# Designing a minibinder for acylneuraminate cytidylyltransferase

A phenylalanine sits in a proline-rich loop of our target, acylneuraminate cytidylyltransferase, just beyond a strand whose edge is available for pairing. Our 74-residue minibinder lays its first strand along that edge and reaches toward the loop.

Target sequence: MGKVVAIVQARMGSTRLPGKVMMDLEGRPVLHRVVTRTLRSTLLDEAVVATTTQQADGAIVEYCRHQGWPCFRGSEDDVLDRYYRAASDCGAEIVVRITSDCPLIDPEIIDMVVGKFLSSRDLDYASNTLPPRTFPRGLDVEVLSYAALERAWHDELFAPRKIWGRRIWPRDFVS

Starting binder: QRERKFLVIFRGPDGTIKAMIFTDKEFRELVKLLERLQKSKDEESAVKALRKFLSRLGYKDFSDEELRAMIRAQ

Co-folded model of the target and the binder:
Amino acid sequence: MGKVVAIVQARMGSTRLPGKVMMDLEGRPVLHRVVTRTLRSTLLDEAVVATTTQQADGAIVEYCRHQGWPCFRGSEDDVLDRYYRAASDCGAEIVVRITSDCPLIDPEIIDMVVGKFLSSRDLDYASNTLPPRTFPRGLDVEVLSYAALERAWHDELFAPRKIWGRRIWPRDFVS
Amino acid sequence: QRERKFLVIFRGPDGTIKAMIFTDKEFRELVKLLERLQKSKDEESAVKALRKFLSRLGYKDFSDEELRAMIRAQ
Repeated sequence: MGKVVAIVQARMGSTRLPGKVMMDLEGRPVLHRVVTRTLRSTLLDEAVVATTTQQADGAIVEYCRHQGWPCFRGSEDDVLDRYYRAASDCGAEIVVRITSDCPLIDPEIIDMVVGKFLSSRDLDYASNTLPPRTFPRGLDVEVLSYAALERAWHDELFAPRKIWGRRIWPRDFVS
Repeated sequence: QRERKFLVIFRGPDGTIKAMIFTDKEFRELVKLLERLQKSKDEESAVKALRKFLSRLGYKDFSDEELRAMIRAQ
């Protein structure tokens, strides 16, 4: 069974609320709530915070260092590349995408989606975010194989690479 | 070039979890169907059409309320 890694995408640059991932929520940053709840999942081997090389994101890097969380810095605009290189760097064979704006992320839902992905042969992707969408916002979990991520990285037909900041798959459903 | 497969997780109105596996082609057909059915003024006919589509793919155990939830979802 391959290494299962949650990649928690996080950056300070939010057009609606700059720096919201580091804002206080009950005494800890929002990012702290997301990462610690994600780590309660029993099917994850690791969680890695994926942020950018922008200067403002140094705050995220410093926080991760203090908490002892793996942290990867990559391109701001090329979100697919950031996922691919973060996954490659930590040896992930299965990638779970978690966004840093969901402090109530549910580790039981993470385990449910990951578990269904692992129990099926030849899947490229599993999620609770595809149509018909029946889960509340803030509970989004997307899972894909490293092979599918690598194929998307090599193939410009999958999606504009920036769109991966909103969802991984499938690109044809971008609206 | 292997056709991609992906799993869609559905939570029904009563909290029941069901999963469906689609190829790229099947999922594109589902999305186009859902977009059309979501615009329909005749939900009963939309439920029947969705049931026919899913049954053809082997997904036969959805209630009418579950199918309505799929049509009403975003």

Every structure and outcome here is a computed prediction, not a measurement.

Residues numbered up to 74 are the binder's, and those above 100, such as that phenylalanine, Phe135, are the target's. Each variant is compared with the baseline, the best design so far.

## 1. Positions 19 and 73

Q: In what direction, if any, would alanine 19 to arginine and alanine 73 to valine move predicted binding?

A: Sharply downward. On the second strand, Arg19 trades packing against Lys116 for a hydrogen bond to Ser120. Near the binder's end, Val73 loses alanine's contact with Pro132 and Arg133, while Ile9 leaves Ser127 and Asn128. Either site may be short of room.

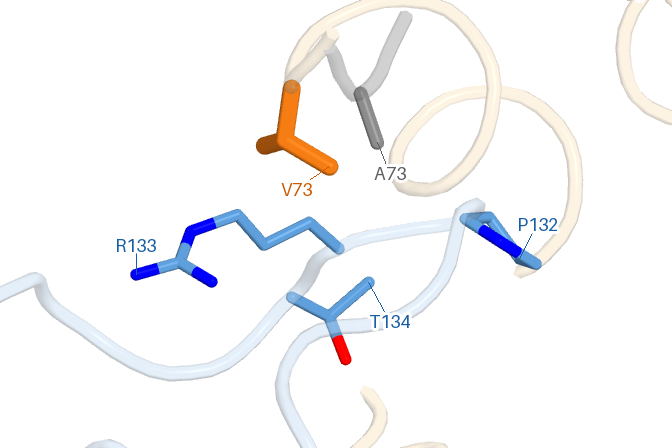
Alanine 73 to valine beside Pro132, Arg133 and Thr134, with the old side chain gray, the new one orange and target residues blue. Throughout, dashed lines are the polar contacts of just the one model drawn; the text counts only contacts that most of the models share.

## 2. Positions 1 and 7

Q: Do glutamine 1 to histidine and leucine 7 to methionine undermine what the baseline does well?

A: No, they are predicted to build on it, and both are kept. Neither residue at position 1 holds a steady contact. Met7, like leucine, packs against Lys116, Leu123 and Ala126 and pairs with the target's strand. Ala19 loses its Lys116 packing. These contacts do not explain the gain.

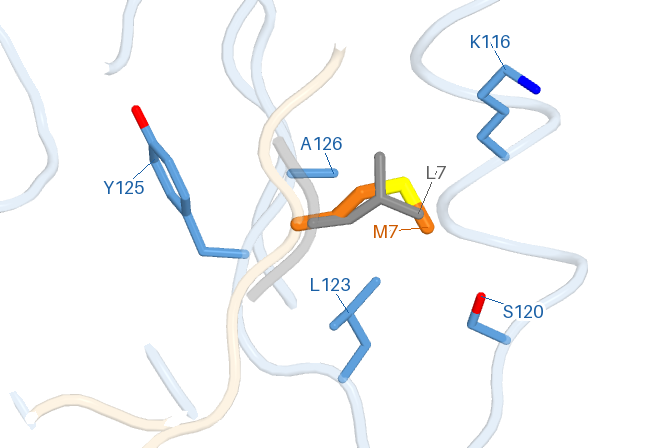
Leucine 7 to methionine among Lys116, Leu123 and Ala126.

## 3. Positions 4 and 11

Q: What is the expected affinity change for arginine 4 to methionine with arginine 11 to asparagine?

A: An increase, so both join the baseline. Arg4, in the opening loop, lay against Trp169; Met4 rests on Asp124, Ala148, Arg151 and Trp164, where a flexible, uncharged chain plausibly fits better. Asn11 keeps arginine's backbone hydrogen bond to Thr134 and contact with Phe135, adding packing on Thr134. Lys5 gains a backbone bond with Tyr125.

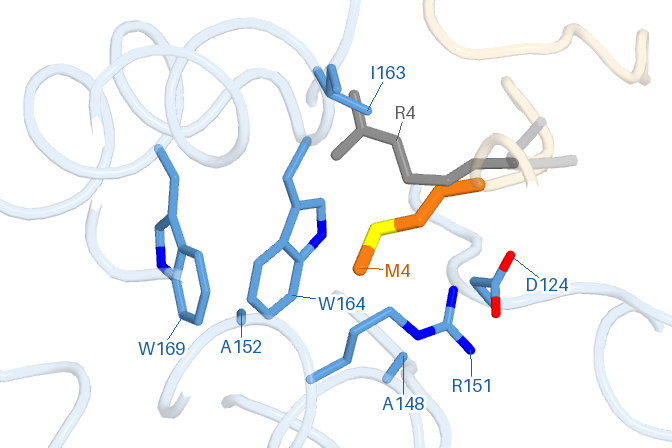
Arginine 4 to methionine near Asp124, Ala148, Arg151, Trp164 and Trp169.

## 4. Positions 21 and 73

Q: Do isoleucine 21 to leucine and alanine 73 to phenylalanine improve predicted recognition?

A: No, it worsens greatly. Ile21, on the second strand, packs against Leu123, which Leu21 only grazes. Phe73 meets Arg133 instead of Pro132. Either the altered branching or the added bulk could be responsible.

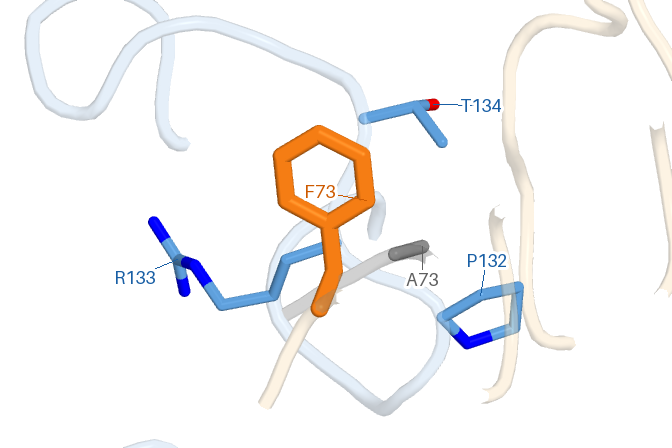
Alanine 73 to phenylalanine beside Pro132, Arg133 and Thr134.

## 5. Positions 5 and 27

Q: Is the design a worse binder after lysine 5 to arginine and phenylalanine 27 to leucine?

A: No, it is predicted to bind better, and both are carried forward. Arg5 retains the strand pairing, and its guanidinium group can explain a new hydrogen bond to the backbone of Asp122, against which it also packs. On the first helix, Leu27 keeps Leu130 but gives up Pro131 and Ile168. Arginine looks the likelier contributor, though neither replacement is tested alone.

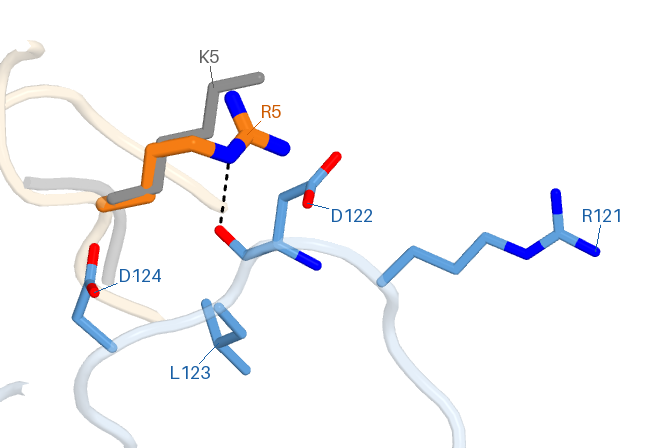
Lysine 5 to arginine near Asp122 and Asp124.

## 6. Positions 11 and 28

Q: Suppose we swap in asparagine 11 to leucine and arginine 28 to lysine. Is that an upgrade for predicted binding?

A: More of a wash, so the baseline stands. Leu11 reproduces asparagine's contacts with Thr134 and Phe135, suggesting that the side-chain amide is dispensable. Arg28 has no steady partner, and Lys28 merely brushes Arg171.

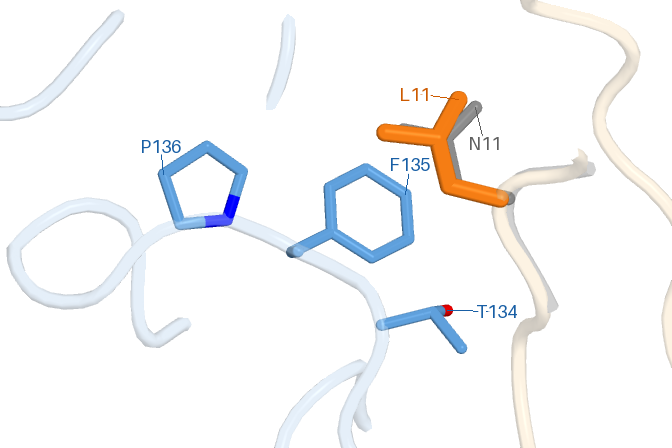
Asparagine 11 to leucine beside Thr134 and Phe135.

## 7. Positions 4 and 9

Q: Which way, if any, do methionine 4 to glutamine and isoleucine 9 to histidine move predicted binding?

A: Downward. Gln4 keeps Asp124 and Arg151 but loses Ala148 and Phe158. His9, on the pairing strand, gains Asn128 and another hydrogen bond to Ser127's backbone, yet lets go of Met112 and Lys116 on the target's helix. The extra bond apparently cannot repay the lost nonpolar packing.

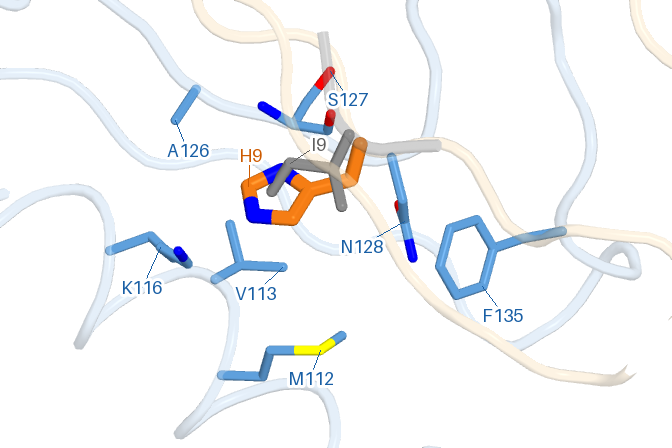
Isoleucine 9 to histidine among Met112, Val113, Lys116, Ser127 and Phe135.

## 8. Positions 4 and 73

Q: Do methionine 4 to lysine and alanine 73 to isoleucine undermine the baseline?

A: Yes, in the prediction they do. Lys4 abandons methionine's patch and hardly reaches Asp124, perhaps repelled by Arg151. Ile73 keeps Pro132 and adds Arg133 and Thr134, but that wider contact does not rescue the pair.

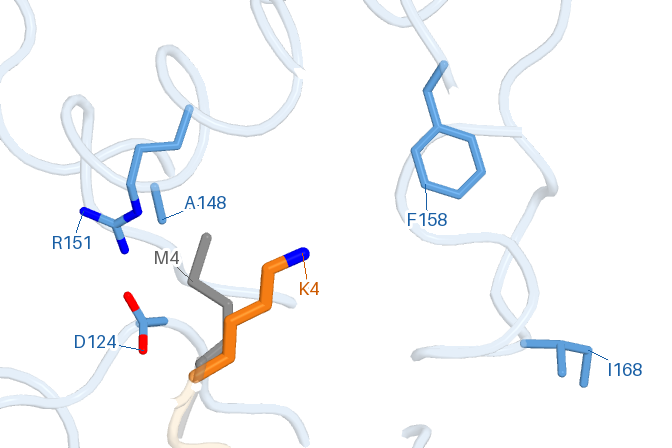
Methionine 4 to lysine near Asp124, Ala148, Arg151 and Phe158.

## 9. Positions 7 and 17

Q: What affinity change is expected from methionine 7 to aspartate with isoleucine 17 to tyrosine?

A: A large decrease. Asp7 keeps the backbone pairing but loses Lys116, forming no salt bridge despite the opposite charge. A carboxylate against Leu123 and Ala126 is probably costly to strip of water. Tyr17, on the second strand, retains isoleucine's partners, Met112 and Phe135, though its bulk may also matter.

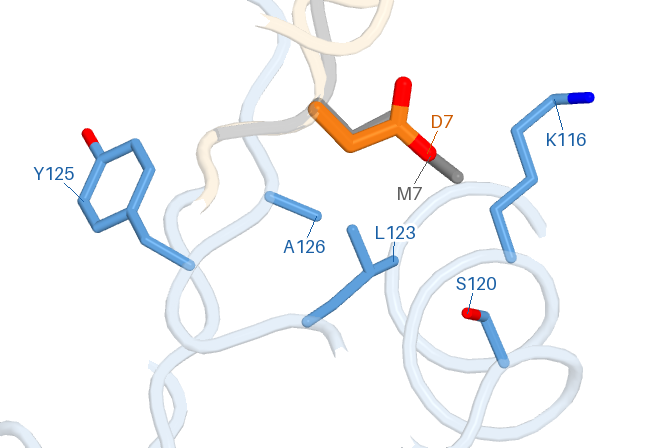
Methionine 7 to aspartate among Lys116, Leu123 and Ala126.

## 10. Positions 11 and 74

Q: Do asparagine 11 to proline and glutamine 74 to methionine confer better predicted recognition?

A: No, recognition worsens. Pro11 still touches Thr134 and Phe135, but proline has no backbone NH to donate, and the hydrogen bond to Thr134 disappears. Neighboring Ile9 and Phe10 lose Met112 and Thr134, respectively. The terminal Met74, like glutamine, only skims Arg133 and Arg137, so proline is the likelier cause.

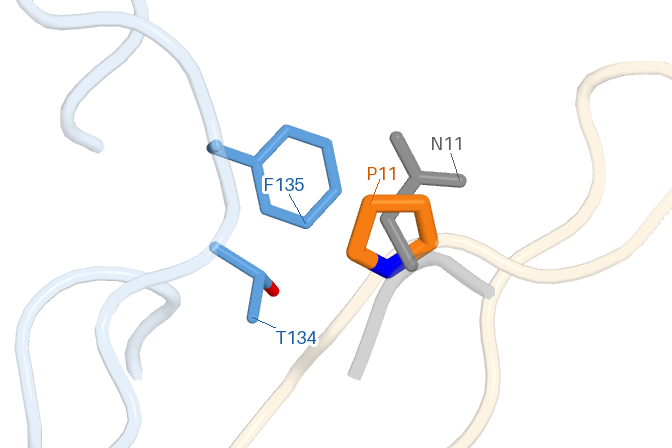
Asparagine 11 to proline beside Thr134 and Phe135.

## 11. Positions 30 and 74

Q: Is binding poorer after leucine 30 to isoleucine and glutamine 74 to tryptophan?

A: Yes, it is predicted to be. Trp74 finds Pro131, but Ile30 loses leucine's light touch on Pro131 and Pro132, and Leu34 comes off Pro132. The first helix may sit less well against these prolines.

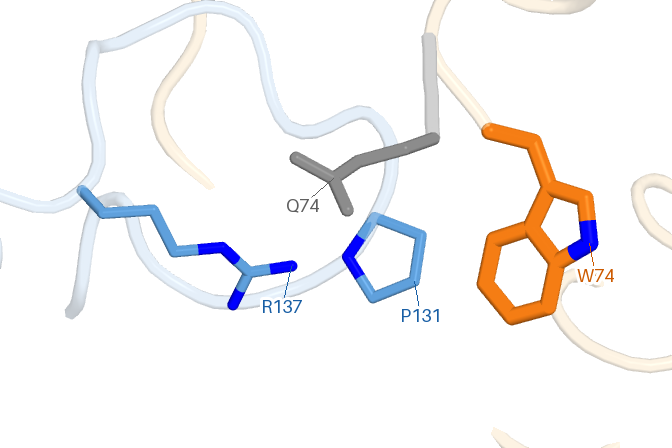
Glutamine 74 to tryptophan near Pro131 and Arg137.

## 12. Positions 6 and 28

Q: Would phenylalanine 6 to tyrosine with arginine 28 to glutamine be an upgrade?

A: No, predicted binding is about level. Tyr6, on the pairing strand, keeps Tyr125 but loses Leu130, and position 28 remains without a partner. Ile9 also slips off Phe135, a contact that seems expendable here.

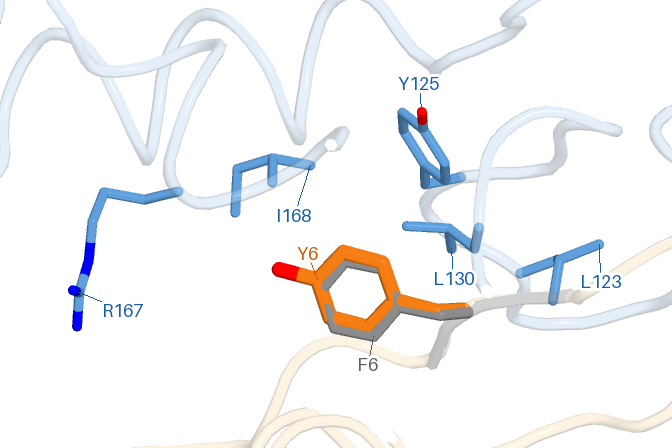
Phenylalanine 6 to tyrosine near Tyr125 and Leu130.

## 13. Positions 5 and 19

Q: In what direction, if any, do arginine 5 to glutamate and alanine 19 to lysine shift predicted binding?

A: Downward. Glu5 preserves the strand pairing but loses Asp122 and brings negative charge near both it and Asp124. Lys19 lacks even alanine's faint contact with Lys116. Like-charge repulsion is plausible at either position.

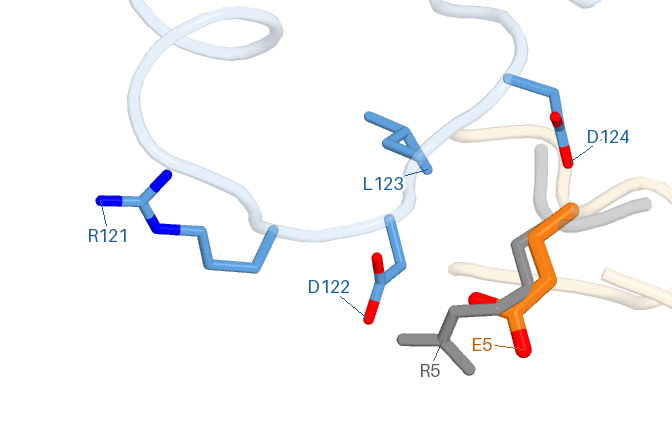
Arginine 5 to glutamate near Asp122 and Asp124.

## 14. Positions 1 and 8

Q: Do histidine 1 to methionine and valine 8 to isoleucine undercut the baseline's strengths?

A: No, the variant is predicted to keep pace, without displacing it. Met1 packs against Arg151, which histidine only brushes, while Met4 loses Phe158. Ile8 rests on Leu130 as valine does, and both are branched residues suited to a strand.

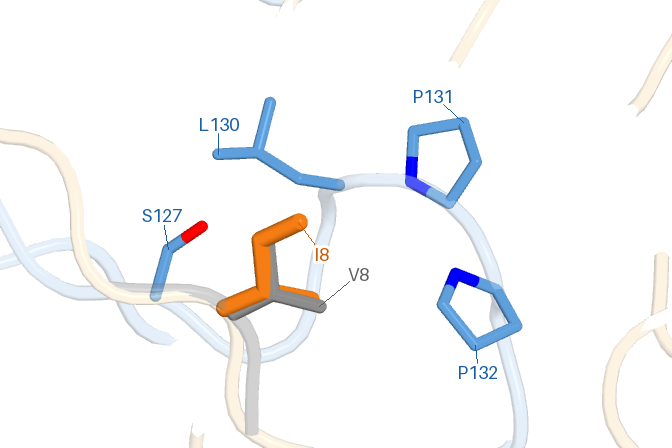
Valine 8 to isoleucine beside Leu130.

## 15. Positions 2 and 6

Q: What is the expected affinity change for arginine 2 to threonine with phenylalanine 6 to proline?

A: A steep decrease. Thr2 forfeits the salt bridge with Asp124 and the backbone hydrogen bond to Arg151. Pro6 scarcely reaches Tyr125 or Leu130, and its ring probably distorts the strand. Met4 loses Arg151 and Arg5 loses Asp122, suggesting that the whole segment loosens.

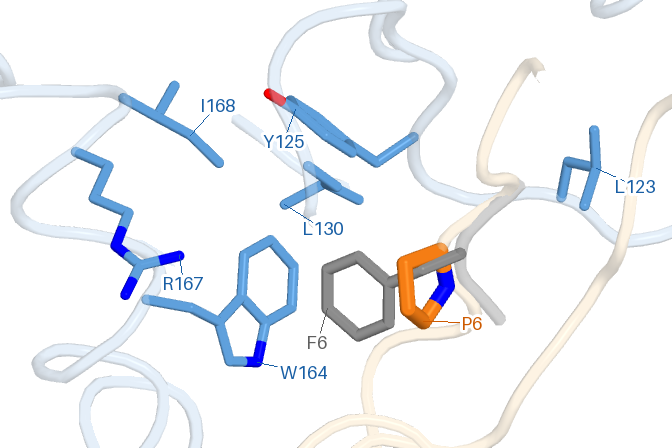
Phenylalanine 6 to proline near Tyr125 and Leu130.

## 16. Positions 24 and 28

Q: Do aspartate 24 to glutamate and arginine 28 to leucine improve recognition?

A: No, predicted recognition is essentially unaffected. On the first helix, the longer Glu24 reaches Phe158 and Trp164, where aspartate has no steady contact, but a charged residue may gain little against aromatic rings. Leu28, like arginine, stays clear of the target.

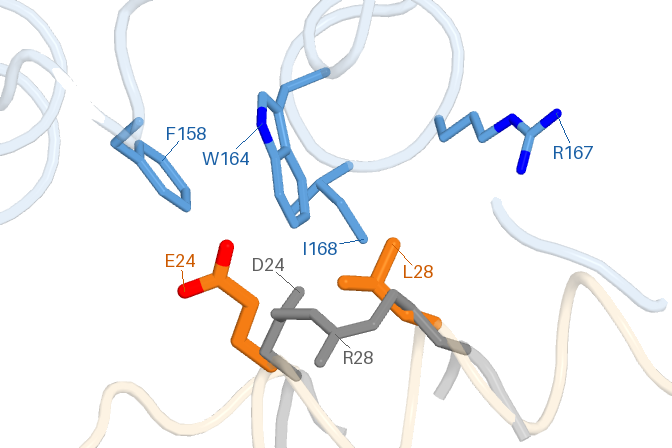
Aspartate 24 to glutamate and arginine 28 to leucine, with Phe158, Trp164, Arg167 and Ile168.

## 17. Positions 1 and 11

Q: Is the design a worse binder after histidine 1 to aspartate and asparagine 11 to valine?

A: No, it is predicted to bind about the same. Asp1, like histidine, only grazes Arg151. Val11 keeps the packing on Thr134 and Phe135 and the backbone hydrogen bond, which seems to matter more than side-chain polarity.

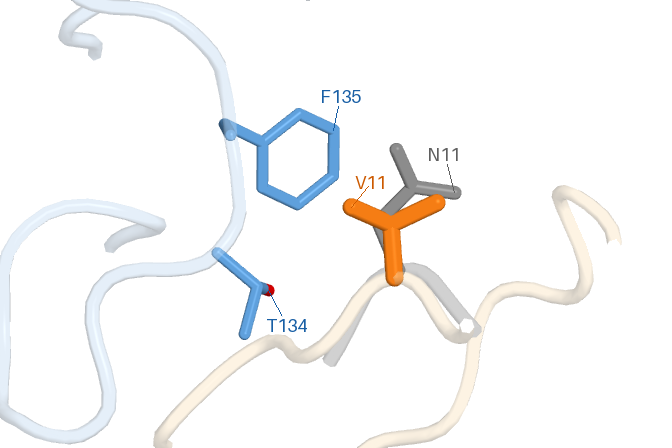
Asparagine 11 to valine beside Thr134 and Phe135.

## 18. Positions 6 and 11

Q: Suppose we try phenylalanine 6 to isoleucine and asparagine 11 to leucine. Is that an upgrade?

A: The prediction is a wash, and neither is kept. Ile6 holds Tyr125 and exchanges Leu130 for Trp164, so an aromatic ring appears unnecessary. Leu11 loses packing on Thr134 but retains the backbone bond and Phe135.

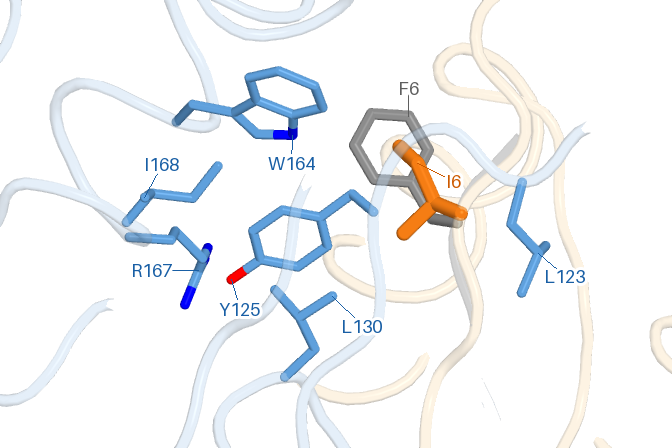
Phenylalanine 6 to isoleucine near Tyr125, Leu130 and Trp164.

## What this target wants

The best design is variant 5, carrying His1, Met4, Arg5, Met7, Asn11 and Leu27. It is predicted to bind far better than the start, with a confidently modelled interface.

Final binder: HREMRFMVIFNGPDGTIKAMIFTDKELRELVKLLERLQKSKDEESAVKALRKFLSRLGYKDFSDEELRAMIRAQ

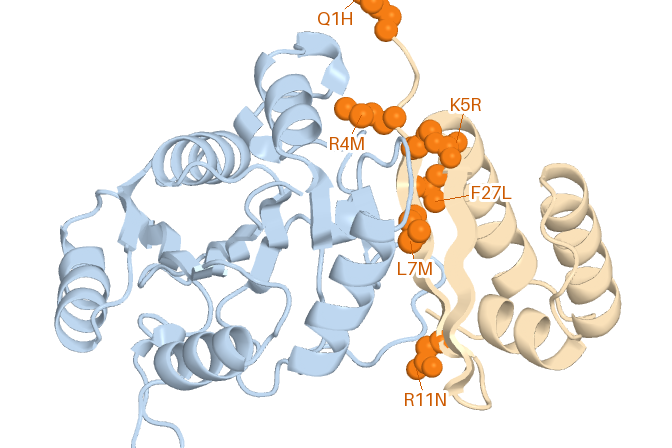
The final complex, with the target pale blue, the binder pale orange and side chains that differ from the start as orange spheres.

Because replacements come in pairs, individual preferences are inferences. The predictions favor an unbroken strand, paired through binder positions 5, 7 and 9 with target Asp124, Tyr125 and Ser127, and a backbone bond from position 11 to Thr134. Asparagine, leucine and valine all serve at 11.

They favor nonpolar packing along that strand and beside it: Met4 on Ala148 and Phe158, Met7 and Ile21 on Leu123, Ile9 and Ile17 on Met112 and Phe135, and a sizeable hydrophobic residue at 6 on Tyr125. Arginines at 2 and 5 suit Asp124 and Asp122. Leu27, Val31, Leu34, Met70 and Ala73 cover the loop from Leu130 to Pro132, while positions 1 and 28 tolerate varied chemistry.

The predictions argue against proline at 6 or 11, polar or charged residues at 4, 7 and 9, and an acid at 5. Every variant that enlarges Ala19 or Ala73 also fares worse, so both are best left small.